The target is a MoaF-like domain-containing protein from Comamonadaceae.

Target sequence: MNDDKTLPPFAGRTFEVRYGETMTALNIYAADGQTMRYEVTAGPFKGATAEVRYQAEALGPGLYALSWQEADQGTVVHVDDFEGGHSRSYYTTAGHDFVRMAGTLREVAAA

Starting minibinder sequence: MEDIRVRYEGRNYRILEMEQMPKVIVFQGKRAFYVIAEDEDGQRYKGILIKSPDGSYEIAIDSLEPLN

Co-folded model of the target and the binder:
């Protein structure tokens, strides 16, 4: 498939990200390649959910920059290595806290 | 420390001690704290308390562990 606007390879798939003991979440990518719902499954914020519209840019084989804005206008950038199974998250809150997390990324069955 | 009382799973808890977690844990405007809490019967727990931007508090899901 050689469409310049092809869907990201993670569209329609679900991944678990685990950032140490701080947070584990399911990232559920919609088939549209534009929306993702996350559900926090471990850590202080277990049970939190949101749906976001992200933009994705391929940085190399399986490596993506993803960015979105939270409902409160905090900003999130991930550098996600879907082939190597790593994720880095850079989160600036609306209150100007800057949170960096690094951890693992693995595909899981849809919940 | 202010007088913080929280309802969780049908019981009331009073927060006896609170400290911010070793890393900054902020998510969707909420902040997390390690706490010692006491229920209505005087049983003490360690756990995690979440402060929301509107000033309200809640105990993090599944975070309470009894002391003694």
């Amino acid at each position: 498939m050689n469409d310049d606007k092809t869907l990201p390879p993670f569209a329609g798939r679900t991944f678990e990200v685990r950032y140490g003991e701080t947070m584990t979440a399911l990232n559920i990518y919609a088939a549209d390649g534009q929306t993702m719902r996350y559900e926090v499954t471990a850590g202080p914020f277990k049970g939190a959910t949101a749906e976001v519209r992200y933009q994705a840019e391929a940085l190399g084989p399986g490596l993506y920059a993803l960015s979105w804005q939270e409902a409160d206008q905090g900003t999130v950038v991930h550098v996600d290595d879907f082939e190597g199974g790593h994720s880095r998250s850079y989160y600036t809150t609306a209150g100007h806290d800057f949170v960096r997390m690094a951890g693992t990324l693995r595909e899981v069955a849809a919940a | 420390m202010e007088d913080i009382r929280v309802r969780y799973e049908g019981r009331n808890y009073r927060i006896l001690e609170m400290e911010q977690m070793p890393k900054v844990i902020v998510f969707q405007g909420k902040r997390a704290f390690y706490v010692i809490a006491e229920d209505e019967d005087g049983q003490r727990y360690k756990g995690i308390l979440i402060k929301s931007p509107d000033g309200s508090y809640e105990i993090a899901i599944d975070s309470l562990e009894p002391l003694n």

All structures and binding outcomes here are computed predictions, not measurements.

With F27Y+D62Y in the binder, predicted binding is weaker than for the starting sequence, our initial working design. Loop residue F27 normally rests against the target's M23, Y38, F45 and A48, while D62 forms a salt bridge with the target's K46. The mutant has no reliable pose, and either the added hydroxyl at 27 or the lost charge at 62 could be responsible.

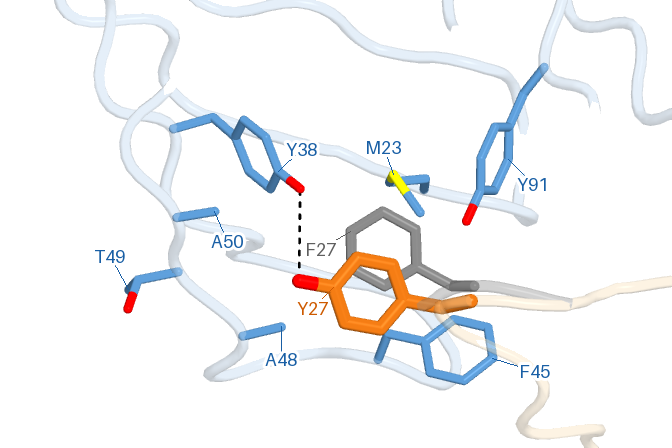
F27Y, with the old side chain in gray, the new one in orange, and target residues including M23, Y38 and F45 in blue. Here and below, any dashes link polar atoms that lie close in one sampled model; the text counts only contacts that most of the models share.

With F27A in place, the target is predicted to be engaged less well than by the working design. The binder cannot be placed with confidence, but alanine is probably too short to reach the hydrophobic patch that the ring covers.

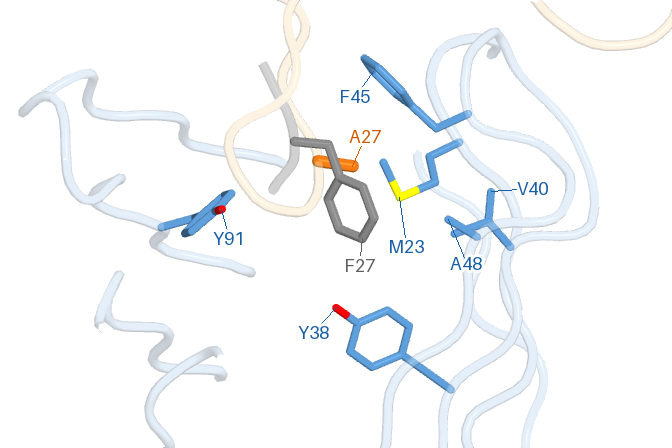
F27A beside target residues M23, Y38, F45 and A48.

In the predictions, A60M appears to compromise binding severely. A60 sits in a binder loop against the target's P44. The mutant's position is uncertain, so we can only infer that a space suited to a methyl group cannot take a long side chain.

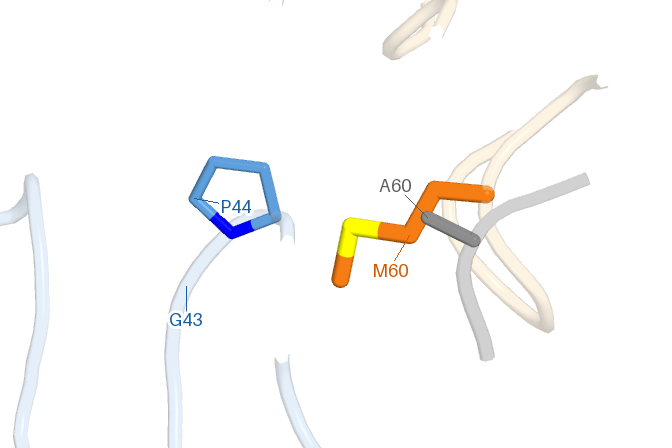
A60M with the target's G43 and P44.

In this binder, K30L reduces predicted binding. Loop residue K30 lies against the target's F45, and no dependable pose emerges with leucine. Lysine offers a flexible hydrocarbon stem and a charged tip, which a shorter, branched residue may fail to replace.

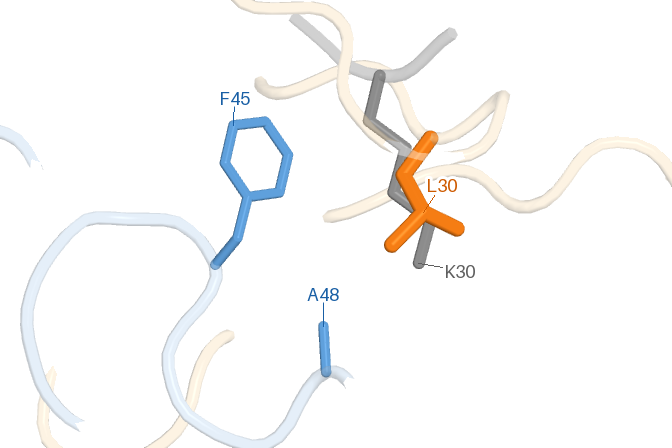
K30L near the target's F45 and A48.

After A32S, the binder is expected to bind more loosely. A32, on the binder's third strand, touches the target's P44. The new contacts are unresolved, but serine may bring a hydroxyl into a snug, nonpolar spot with no hydrogen-bond partner.

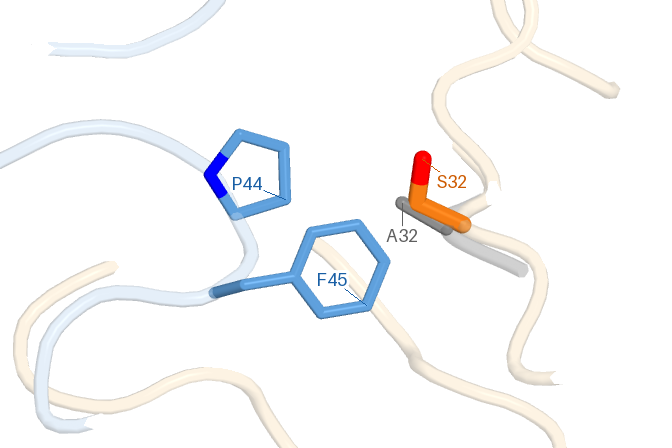
A32S beside the target's P44 and F45.

With A60Y in place, modelled binding is far weaker than for the working design. Alanine's contact with the target's P44 again gives way to an uncertain pose. Methionine and tyrosine differ in chemistry but are both much larger than alanine, which points to crowding.

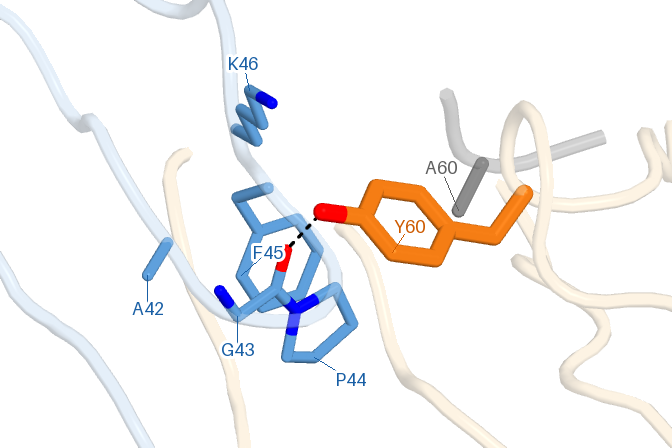
A60Y along the target stretch from A42 to K46.

With I61H, the binder is predicted to engage the target less well than the working design does. Loop residue I61 leans on the target's K46. Histidine yields no trustworthy pose, and its polar ring may be a poorer partner for the hydrocarbon part of that lysine.

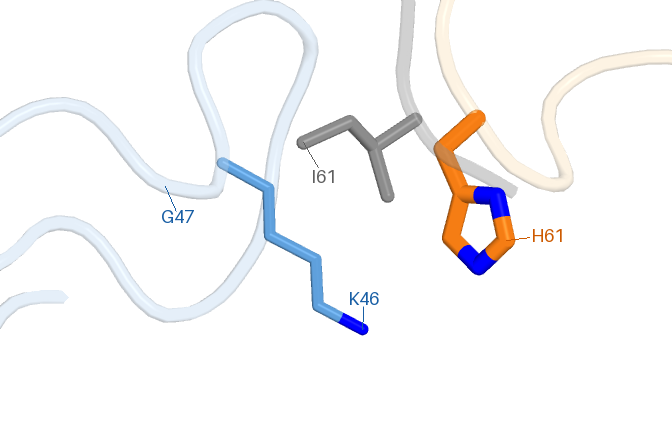
I61H with the target's K46 and G47.

By the computed result, I25D appears roughly neutral, and it is not kept. Loop residue I25 contacts the target's T22, P44 and F45, whereas aspartate only grazes F45. The binder's A32, I50 and A60 lose touch with target P44, while its V24 reaches target T22 and its A32 meets target F45. These gains may offset the losses, so a similar outcome can hide a rearranged interface.

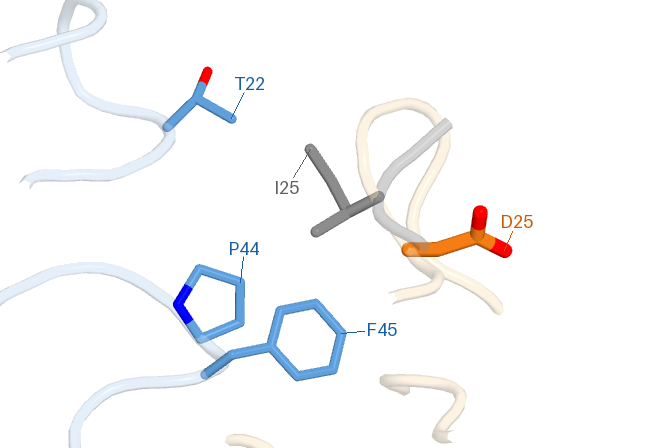
I25D near the target's T22, P44 and F45.

In this binder, F27I lowers predicted affinity. The ring's contacts with the target's M23, Y38, F45 and A48 have no well-defined replacement. Isoleucine is also hydrophobic, so shape probably matters: it branches right next to the backbone, which may hinder its fit.

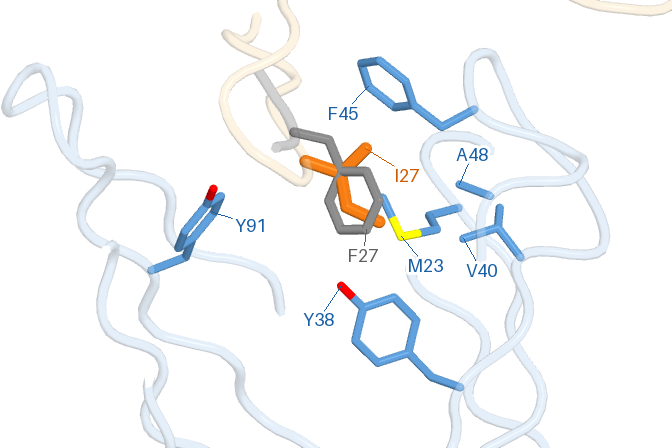
F27I among target residues M23, Y38, F45 and A48.

After F27M, the binder is expected to bind about as before, and the working design stays unchanged. Methionine keeps the target's M23, Y38 and F45 and trades A48 for V40, while the binder's Q28 gains a hydrogen bond to the backbone of target T49. A flexible nonpolar chain can apparently stand in for the aromatic ring.

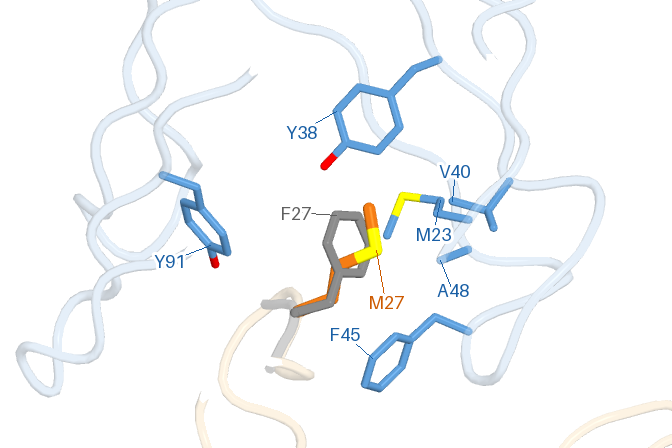
F27M among target residues M23, Y38, V40 and F45.

With I50Y in place, computed binding is weaker than for the working design. I50, on the binder's fourth strand, fits against the target's P44 and F45. Tyrosine may be too bulky or polar here, though without a reliable pose we cannot tell which.

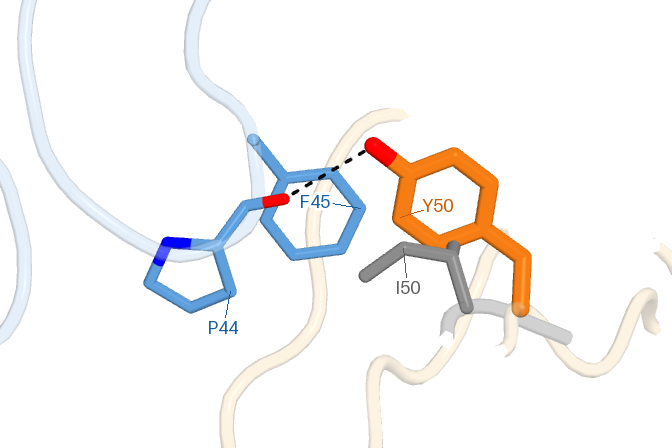
I50Y beside the target's P44 and F45.

With I25Y in place, the target is predicted to be engaged far better, and this becomes the working design. Tyrosine retains isoleucine's contacts with the target's T22 and P44 but gives up F45. Aromatic rings often stack well against proline, which may help, although the contacts alone do not explain so large a gain.

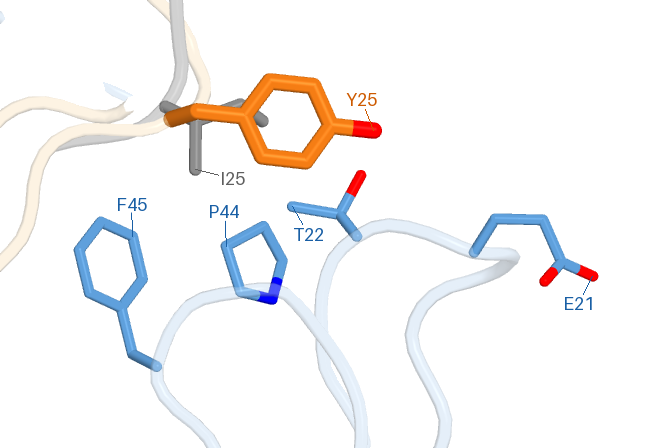
I25Y with the target's E21, T22, P44 and F45.

In the predictions, V24E+Y25F appears to boost binding, and both mutations are carried forward. Phenylalanine still meets the target's T22 and P44, suggesting that the hydroxyl is dispensable. In the same binder loop, V24 rests on the target's V99, whereas glutamate only brushes T22 and V99. These contacts offer no clear cause, and neither mutation can take the credit alone.

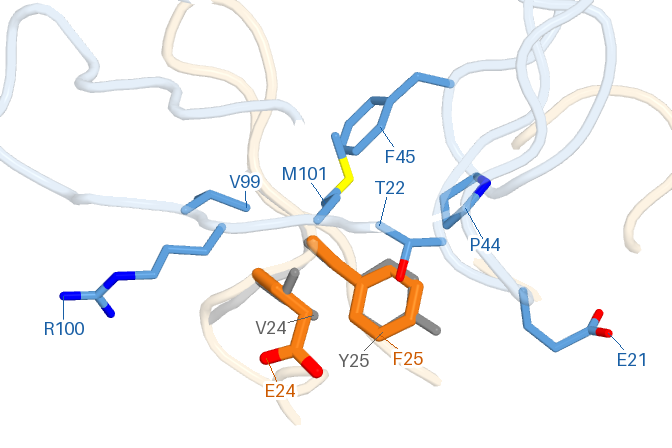
V24E+Y25F near target residues T22, P44 and V99.

In this binder, E24L+D62W sharply reduces predicted binding. Leucine replaces glutamate's light touch with packing against the target's T22, M23, F45, V99 and M101. The binder's V26 also gains target T93 and D97, and its F27 gains target V40. However, tryptophan gives up the salt bridge to target K46 and finds no steady partner, while the binder's A32 and I61 lose target P44 and K46, respectively. Losses along that target loop may outweigh the new packing, but this design cannot separate the two mutations.

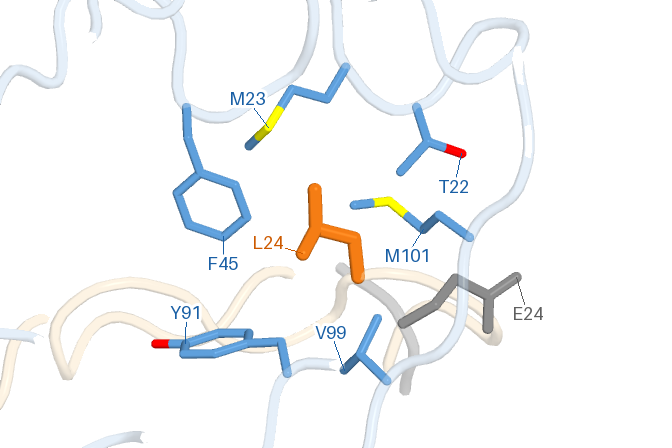
E24L among target residues T22, M23, F45, V99 and M101.

After R31E+D62K, the binder is expected to bind far more loosely. R31, on its third strand, normally pairs with the target's D97, and D62 with the target's K46. Reversing the charges removes both salt bridges: E31 has no lasting contact, and K62 sits near the like charge of K46. The binder's M21 also leaves target P44. Charge mismatch is a likely cause, with each mutation's share unknown.

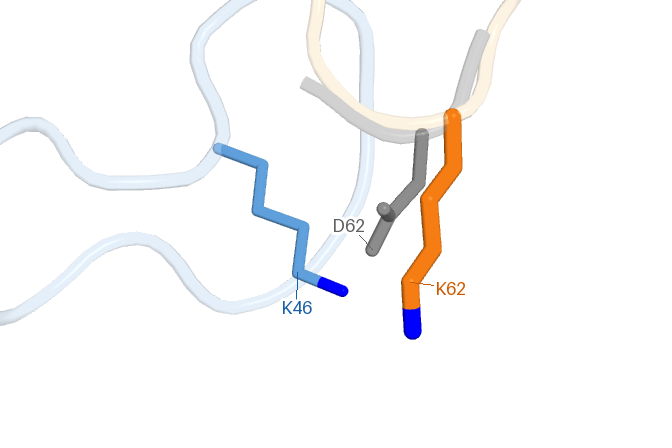
D62K beside the target's K46.

With A32M in place, predicted binding is far weaker than for the working design. Alanine fits against the target's P44, while methionine leaves the binder's placement uncertain. Taken with A32S, this suggests that position 32 needs to be both small and nonpolar.

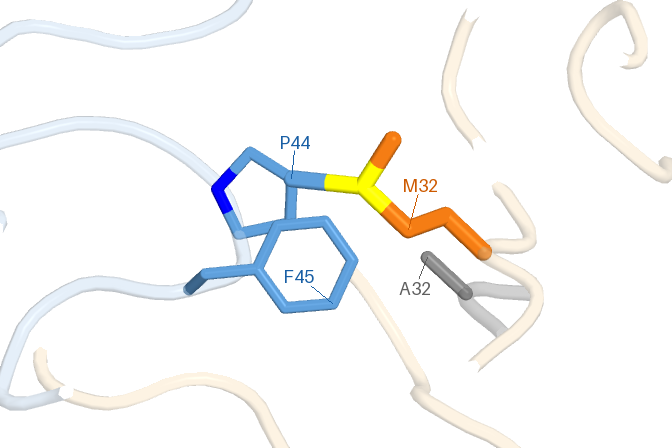
A32M with the target's P44 and F45.

With E24L alone, the target is engaged far worse than by the working design, as modelled. Where glutamate skims the target's T22 and V99, leucine settles on T22, and the binder's V26 and F27 gain target D97 and Y91, respectively. These added contacts do not explain the drop. E24L is thus enough for a large predicted loss, which leaves the effect of D62W unsettled.

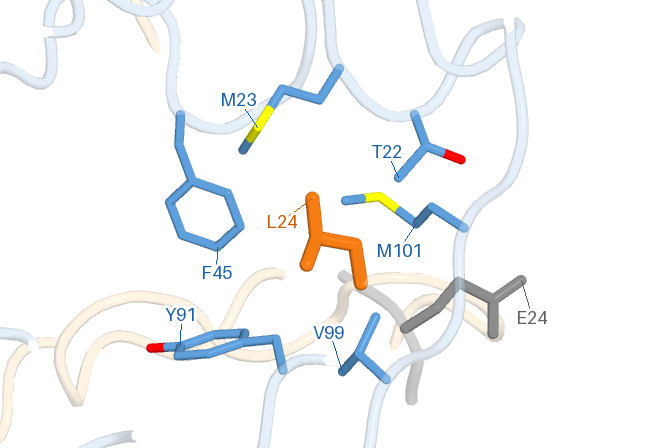
E24L near target residues T22, Y91 and V99.

By the computed result, F27K appears to compromise binding. Lysine keeps the target's M23, Y38 and F45 but loses A48, and the binder's Q28 gains a hydrogen bond to the backbone of target T49. The contacts resemble those of methionine, so the cost probably comes from putting a charge in nonpolar surroundings.

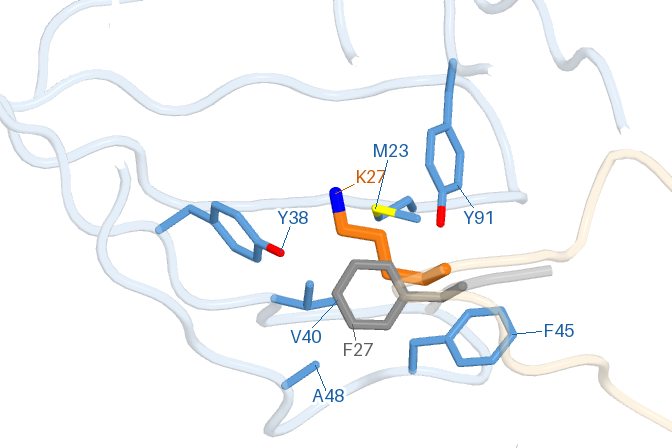
F27K among target residues M23, Y38, F45 and A48.

In this binder, F27L boosts predicted binding and joins the working design. Leucine holds the target's M23 and F45 while releasing Y38 and A48. The binder's V26 gains target T93, and its Q28 bonds to the backbone of target T49. That bond also appears with methionine and lysine, so it cannot explain the gain alone. Leucine, uncharged and branched farther from the backbone than isoleucine, may let the loop sit more comfortably.

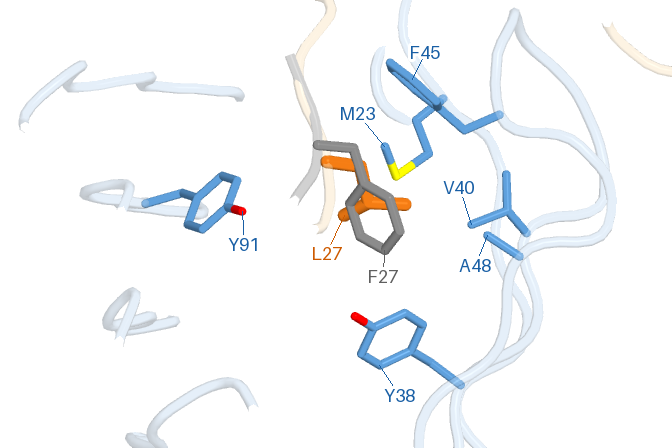
F27L among target residues M23, Y38, F45 and A48.

The best design overall carries V24E+I25F+F27L relative to the start and is predicted to bind far better, with a confidently modelled interface.

Final sequence: MEDIRVRYEGRNYRILEMEQMPKEFVLQGKRAFYVIAEDEDGQRYKGILIKSPDGSYEIAIDSLEPLN

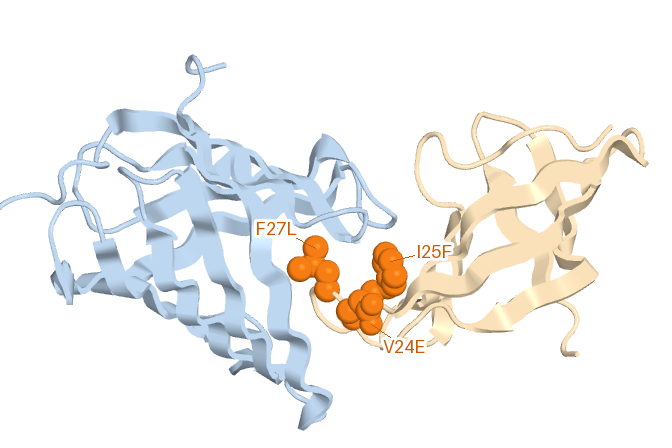
The whole final complex, with the target in pale blue, the binder in pale orange and the side chains that differ from the start as orange spheres.

The predictions favor a binder that fits closely around the target's P44, F45 and K46 loop. The binder's M21, F25, A32, I48 and I50 gather on P44, its K30 and I50 meet F45, and its I61 lies along K46. They favor an aromatic ring at binder position 25, lysine over leucine at 30, and isoleucine over the rings tried at 50 and 61. Alanine is preferred at 32 and 60, where bulk is especially costly, even though A60 is not among the final contacts.

Against the target's strands, binder position 27 does best with leucine, accepts phenylalanine or methionine, and fares worse with alanine, isoleucine or lysine. Beside it, the binder's V26 touches target T93, and its Q28 hydrogen-bonds to target Y38, T49 and Y91, though neither position is varied here. Glutamate is strongly preferred to leucine at binder position 24, despite making little contact.

The predictions also favor complementary charges, with the binder's R31 facing target D97 and its D62 facing target K46, although that evidence comes only from paired mutations. The changes to avoid are reversing those charges together, crowding the target's P44, and adding hydrophobic contact on the assumption that more is always better.